Student: A tyrosine on a helix of the mite allergen Der p 5 sits ringed by this nanobody's side chains. What does the site around it want from a binder?

The target is: MKFIIAFFVATLAVMTVSGEDKKHDYQNEFDFLLMERIHEQIKKGELALFYLQEQINHFEEKPTKEMKDKIVAEMDTIIAMIDGVRGVLDRLMQRKDLDIFEQYNLEMAKKSGDILERDLKKEEARVKKIEV

The starting nanobody is: EVQLLESGGGEVQPGGSLRLSCAASGFTFSDYPMSWYRQAPGKQREWVSTISLSGATAYAESVKGRFTISRDNAKNTLYLQMSSLRAEDTAVYYCAKPNSFSRRGPRDPRNVDYWGQGTLVTVKP

Structure prediction before any mutation:
Amino acid sequence: MKFIIAFFVATLAVMTVSGEDKKHDYQNEFDFLLMERIHEQIKKGELALFYLQEQINHFEEKPTKEMKDKIVAEMDTIIAMIDGVRGVLDRLMQRKDLDIFEQYNLEMAKKSGDILERDLKKEEARVKKIEV
Amino acid sequence: EVQLLESGGGEVQPGGSLRLSCAASGFTFSDYPMSWYRQAPGKQREWVSTISLSGATAYAESVKGRFTISRDNAKNTLYLQMSSLRAEDTAVYYCAKPNSFSRRGPRDPRNVDYWGQGTLVTVKP
């Protein structure tokens, strides 16, 4: 489970070879595919958090150690993904050769990731309140 | 509540100038790239200009060289300096805040989650 995130970050760095098409908001196919993968990973994190919230609701009703451990493991997976995406975004935002559209897309992805992290921390607090 | 409040529109002769302002509240203005759009009578709303957090700018081809977008993050205000105005610039001009979750880029109006009420610019024939 936890090592899936390391593959996810490494995959982001490598996935640029398989794509082929052009979008006018990017200088080349590499940057387009990288941004598509970043957006997909943030979307997957948002969906994972949505389903995790349902699990946390059930955990609050009938707390068990087994449920808490499973929820925490899933939260750690999402946290690691967010950290990986942020690291990639922070490096890309340091580039001096980006045009306005590339800068715009990075800024929006960073904002989406920040919101996901904020919401995940709220859910983490719900779980941590409950001793089992 | 997000609010965007445009001002500075009016009537002007061809070749004239106007400066539009958009006062923003209800969100962290400095966290977002911001855009101007416009809508001429009977037409779809079209992208005019975008400014990034770093101050990089882009313009629709029809306004490039005549319009200048700028922002003042301390005042939570977006500006559009318009010069060499033409009859085809007649439109309602809108300030636009992008949707935090959209991946559509700045030129697609579906990327916008909040619009101002607009300010009318009329360039006399």

Tutor: That is target Tyr104, and all three binding loops, the CDRs, reach it. Numbering runs sequentially along each chain, not by an antibody scheme. Every structure and outcome here is computed, with nothing measured in a lab.

Student: Binder Ser52, in CDR2, hydrogen-bonds to target Gln103. Briefly, how does S52Y change binding?

Tutor: It erodes predicted binding. The mutant has no reliable pose, so I can only infer that a ring is too bulky here.

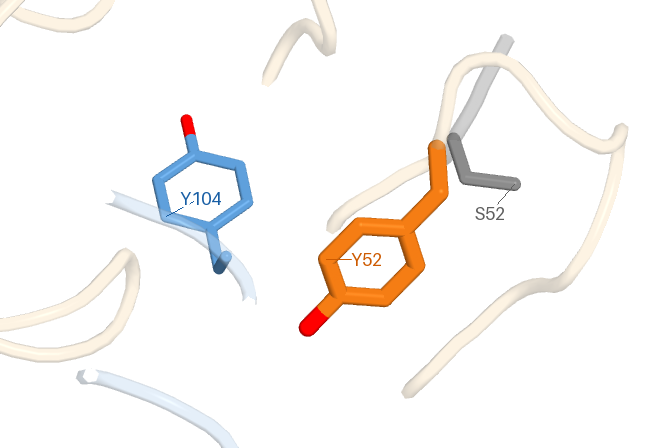
S52Y is shown near target Tyr104, with the old binder overlaid on the new pose, the old side chain gray, the new one orange and target residues blue. Here and below, any dashes link polar atoms that lie close in one sampled model; the description keeps to bonds found in a majority of the models.

Student: Binder Arg103, in CDR3, rests against target His39. Is R103L an upgrade?

Tutor: Yes, a predicted upgrade, and it becomes the current lead. Leucine lies against target Met35, Glu36 and His39, a patch that may prefer a compact nonpolar group to a long charged one.

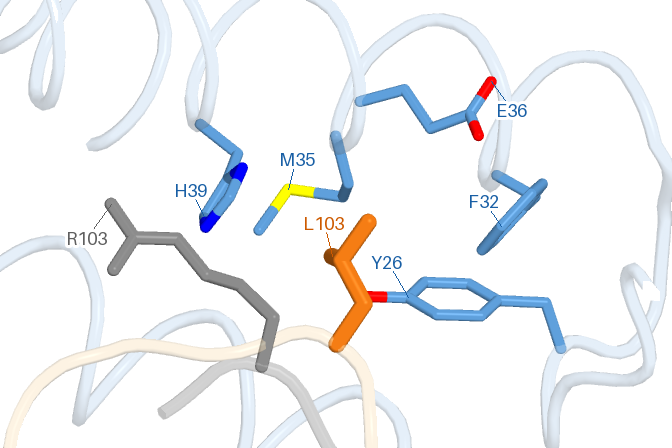
R103L is overlaid beside target Tyr26, Phe32, Met35, Glu36 and His39.

Student: Binder Ala58, in CDR2, touches target Ile100 and Phe101. What consequence does A58I have?

Tutor: Predicted binding becomes much weaker, and no dependable complex emerges. Although the patch is greasy, alanine probably already fills the available space.

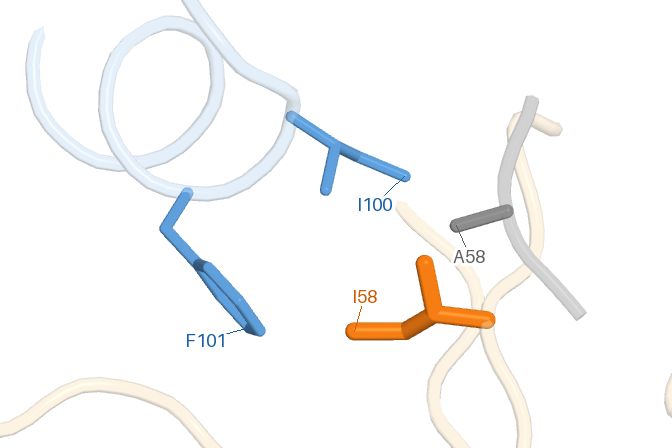
A58I is shown with target Ile100 and Phe101.

Student: Binder Pro106, in CDR3, nestles against target Phe101 and Tyr104. Imagine the current lead with only P106L added. How would its affinity compare?

Tutor: Its expected affinity is far lower, and its placement uncertain. Proline may both shape the loop and fit those aromatic rings in a way leucine cannot.

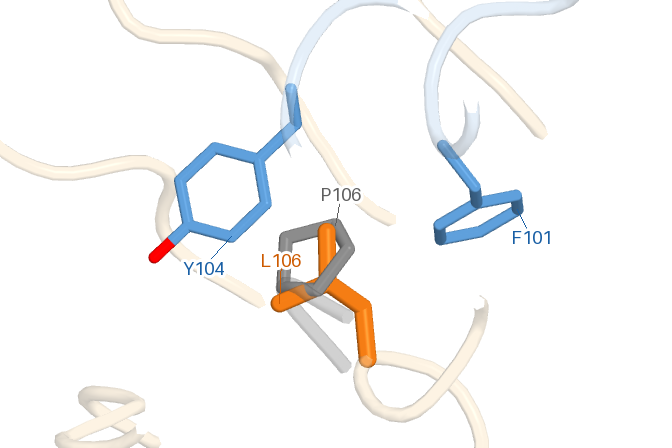
P106L is shown with target Phe101 and Tyr104.

Student: Binder Pro98, also in CDR3, contacts target Tyr104 and Met108. What does P98V do?

Tutor: It sharply erodes modelled binding, leaving no trustworthy pose. Valine is similarly small and nonpolar, which suggests that proline's backbone restraint matters.

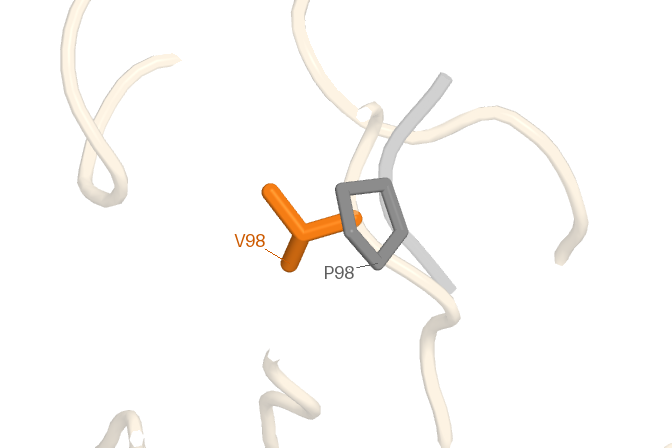
P98V is overlaid, with no target residue close enough to draw.

Student: Binder Ala56, in CDR2, leans on target Ile100. Is A56G an upgrade?

Tutor: More of a predicted sidegrade, so alanine stays. Glycine only grazes Ile100. Binder Ser54 trades its hydrogen bond with target Gln103 for a backbone one with Glu107, and binder Phe101 gains packing against target Ser112 and Ile115. Those gains may offset the missing methyl.

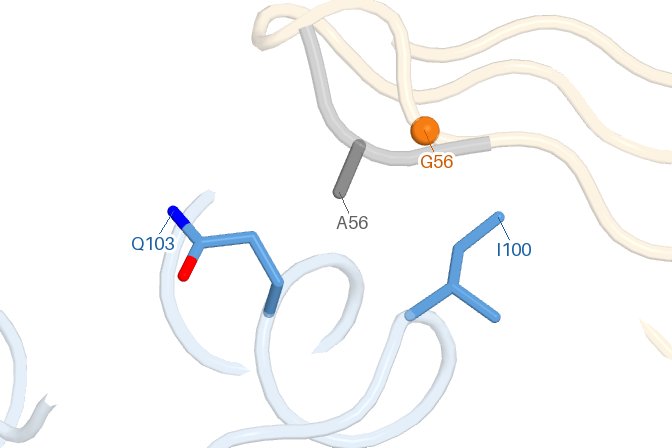
A56G is shown with target Ile100 and Gln103.

Student: Binder Tyr32, in CDR1, lies against target Met108 and Lys111. What follows from Y32D?

Tutor: Computed binding becomes much weaker, with no settled arrangement. Aspartate could in principle pair with the lysine, but the ring's broad packing surface seems more valuable.

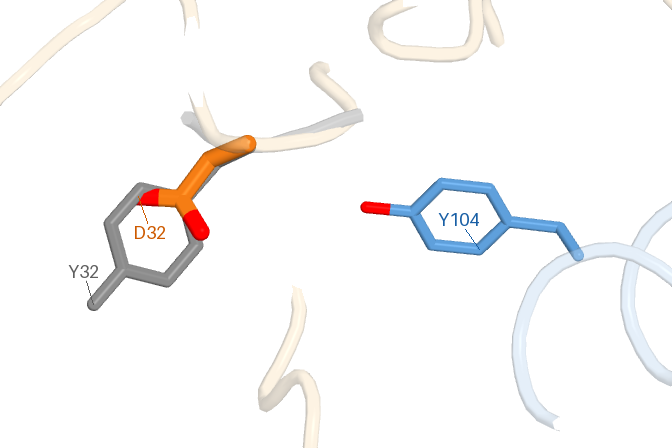
Y32D is overlaid near target Tyr104.

Student: Binder Ser100, in CDR3, just brushes target Lys43, Met108 and Ser112. How would an S100P mutant compare with the current lead?

Tutor: Its predicted affinity is far higher, and it takes over as the current lead. Proline presses against target Met108, Lys111 and Ser112, while binder Phe101 gains packing with target Ser112, Ile115 and Leu116. Proline probably adds nonpolar surface and steadies its aromatic neighbour.

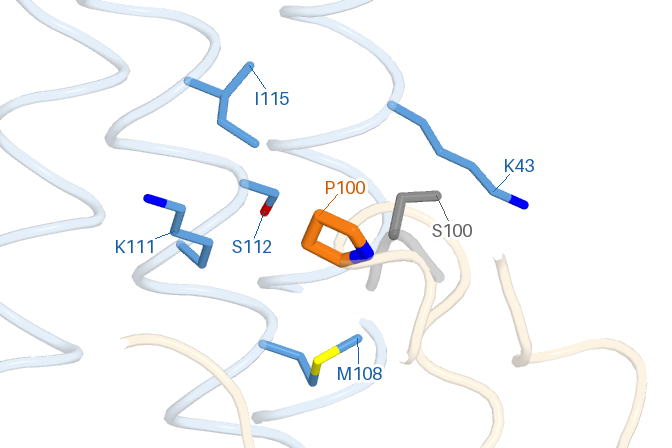
S100P is shown with target Lys43, Met108, Lys111, Ser112 and Ile115.

Student: Binder Asn99, next door, makes no lasting target contact. How does N99L change binding?

Tutor: It greatly erodes predicted binding, and the pose becomes unreliable. The contacts don't explain this; perhaps asparagine supports the loop's own shape.

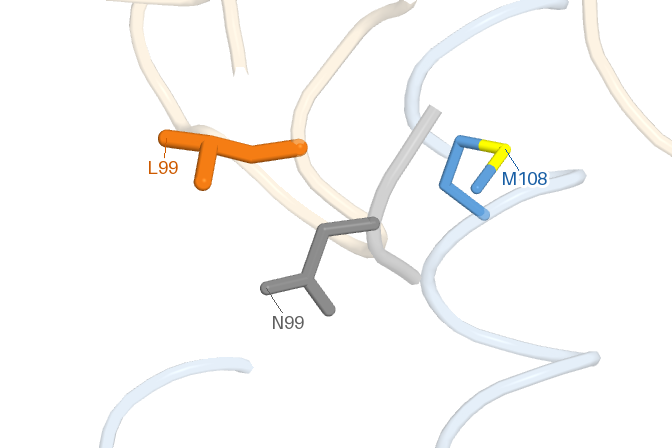
N99L is shown with target Met108.

Student: Binder Ser54, in CDR2, hydrogen-bonds to target Gln103. Is S54H an upgrade?

Tutor: No, a computed sidegrade, so serine stays. Histidine merely skims target Gln103 and Glu107. Binder Leu53 loses its backbone hydrogen bond to Glu107, and binder Phe101 loses target Leu116, but binder Ser102 gains a backbone hydrogen bond to target His39. The changes may roughly cancel.

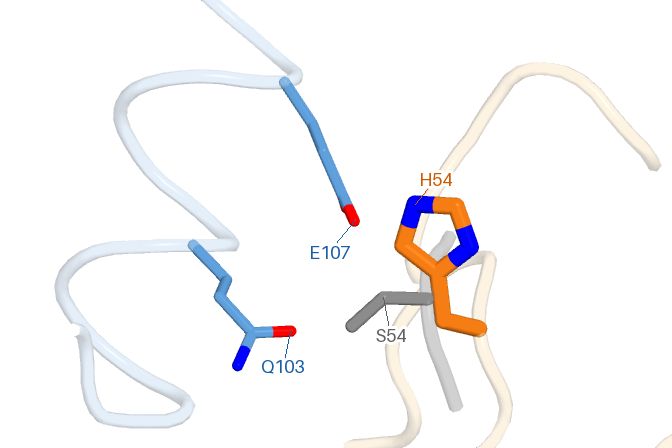
S54H is shown with target Gln103 and Glu107.

Student: Binder Phe101, in CDR3, sits among target Ile42, Glu46, Ser112, Ile115 and Leu116. What consequence does F101Y have?

Tutor: Predicted binding becomes weaker. Tyrosine hydrogen-bonds to Glu46 but gives up Ile115 and Leu116. Binder Pro33 and Leu103 pick up packing with target Glu107 and Glu36, respectively. Apparently these gains don't repay the lost hydrophobic contact.

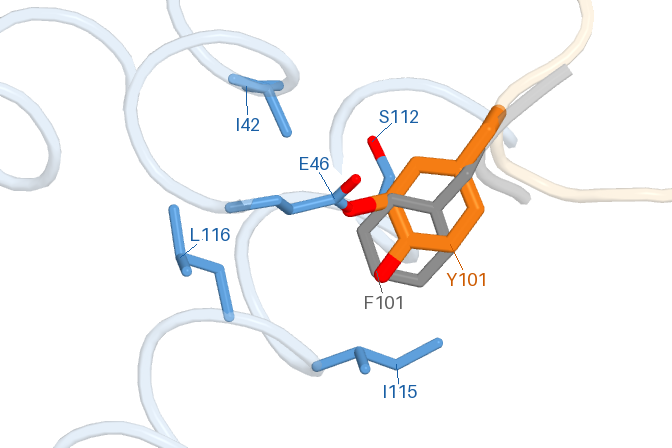
F101Y is shown with target Ile42, Glu46, Ser112, Ile115 and Leu116.

Student: In the current lead, binder Leu103 touches target His39, Met108 and Ala109. Imagine changing only that, with L103S. How would affinity compare?

Tutor: It is expected to be far lower, with no clear pose. Small, polar serine probably cannot cover this largely nonpolar patch, which also fits leucine's advantage over arginine.

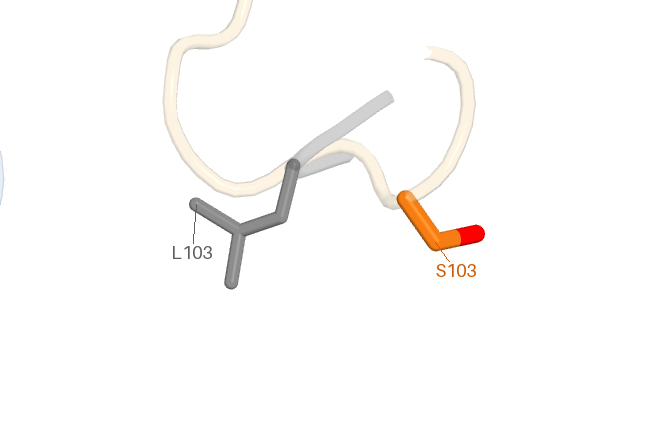
L103S is overlaid, with no target residue near enough to draw.

Student: Binder Ser52 now only grazes target Ile100, Gln103 and Glu107. What does S52R do?

Tutor: It badly erodes modelled binding. No convincing complex forms, despite the glutamate nearby. With tyrosine also losing here, limited room is a plausible reason.

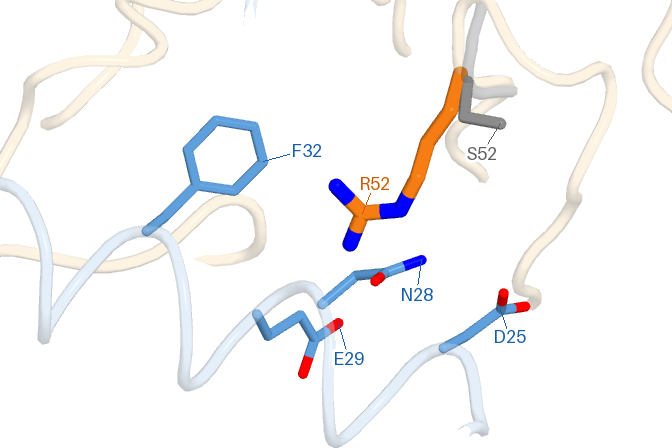
S52R is overlaid near target Asp25, Asn28, Glu29 and Phe32.

Student: Binder Ser35, in CDR1, scarcely reaches target Tyr104. Is S35D an upgrade?

Tutor: Yes, a large predicted upgrade, making this mutant the current lead. Aspartate packs against Tyr104 and hydrogen-bonds to it, while binder Ser102 gains a backbone hydrogen bond to target His39. The longer side chain likely brings a good acceptor within reach of the tyrosine's hydroxyl.

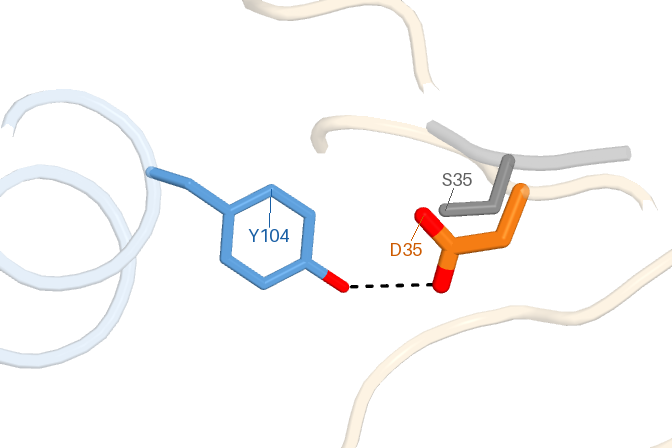
S35D is shown with target Tyr104.

Student: Binder Pro106 still rests on target Phe101 and Tyr104. What is the effect of P106Y?

Tutor: Computed binding becomes much weaker, without a credible pose. Aromatic and aliphatic replacements both lose, suggesting that proline's compact, restrained shape is what counts.

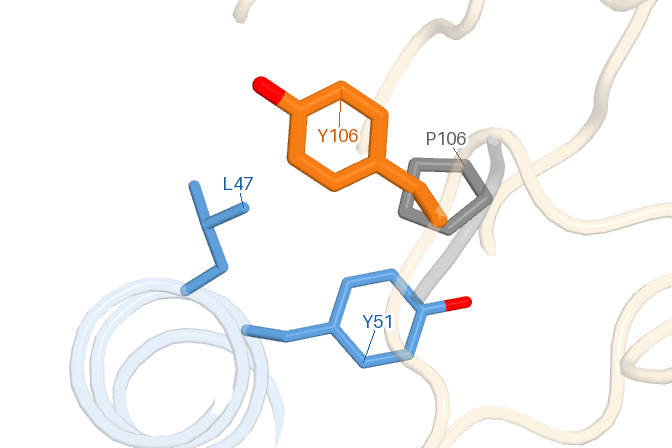
P106Y is overlaid near target Leu47 and Tyr51.

Student: Which design comes out best overall?

Tutor: The one carrying R103L, S100P and S35D. Its predicted binding is far better than the starting nanobody's, and its interface is modelled with confidence.

Its sequence is: EVQLLESGGGEVQPGGSLRLSCAASGFTFSDYPMDWYRQAPGKQREWVSTISLSGATAYAESVKGRFTISRDNAKNTLYLQMSSLRAEDTAVYYCAKPNPFSLRGPRDPRNVDYWGQGTLVTVKP

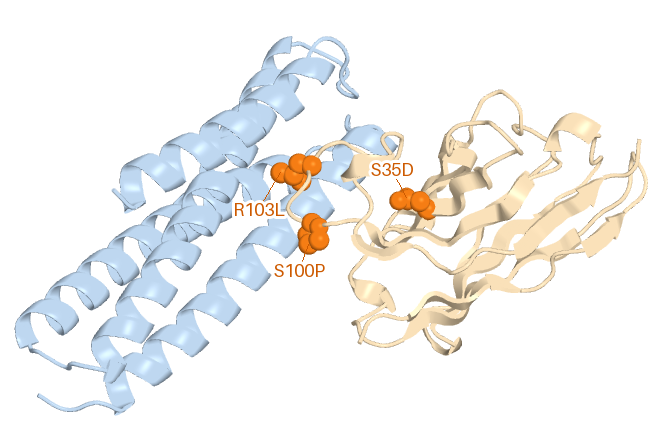
The whole final complex is shown with the target pale blue, the binder pale orange and the side chains that differ from the start as orange spheres.

Student: So what does this target want from a binder?

Tutor: The predictions favor enclosing target Tyr104, with packing from binder Pro33, Thr50, Pro98 and Pro106 and hydrogen bonds from binder Asp35 and Asn111. Along target Met108 and Lys111, they favor the rings of binder Tyr32 and Pro100, beside a salt bridge from binder Asp31 to that lysine. They also favor nonpolar side chains further along CDR3: binder Phe101 against target Ile115 and Leu116, and binder Leu103 against target His39, Met108 and Ala109.

On the binder, Gly56 and His54 are tolerated without predicted gain. The predictions argue against bulk at binder positions 52 and 58, more polar groups at 101 and 103, aspartate at 32, and replacing Pro98 or Pro106. They also favor keeping binder Asn99, even though it has no steady contact with the target.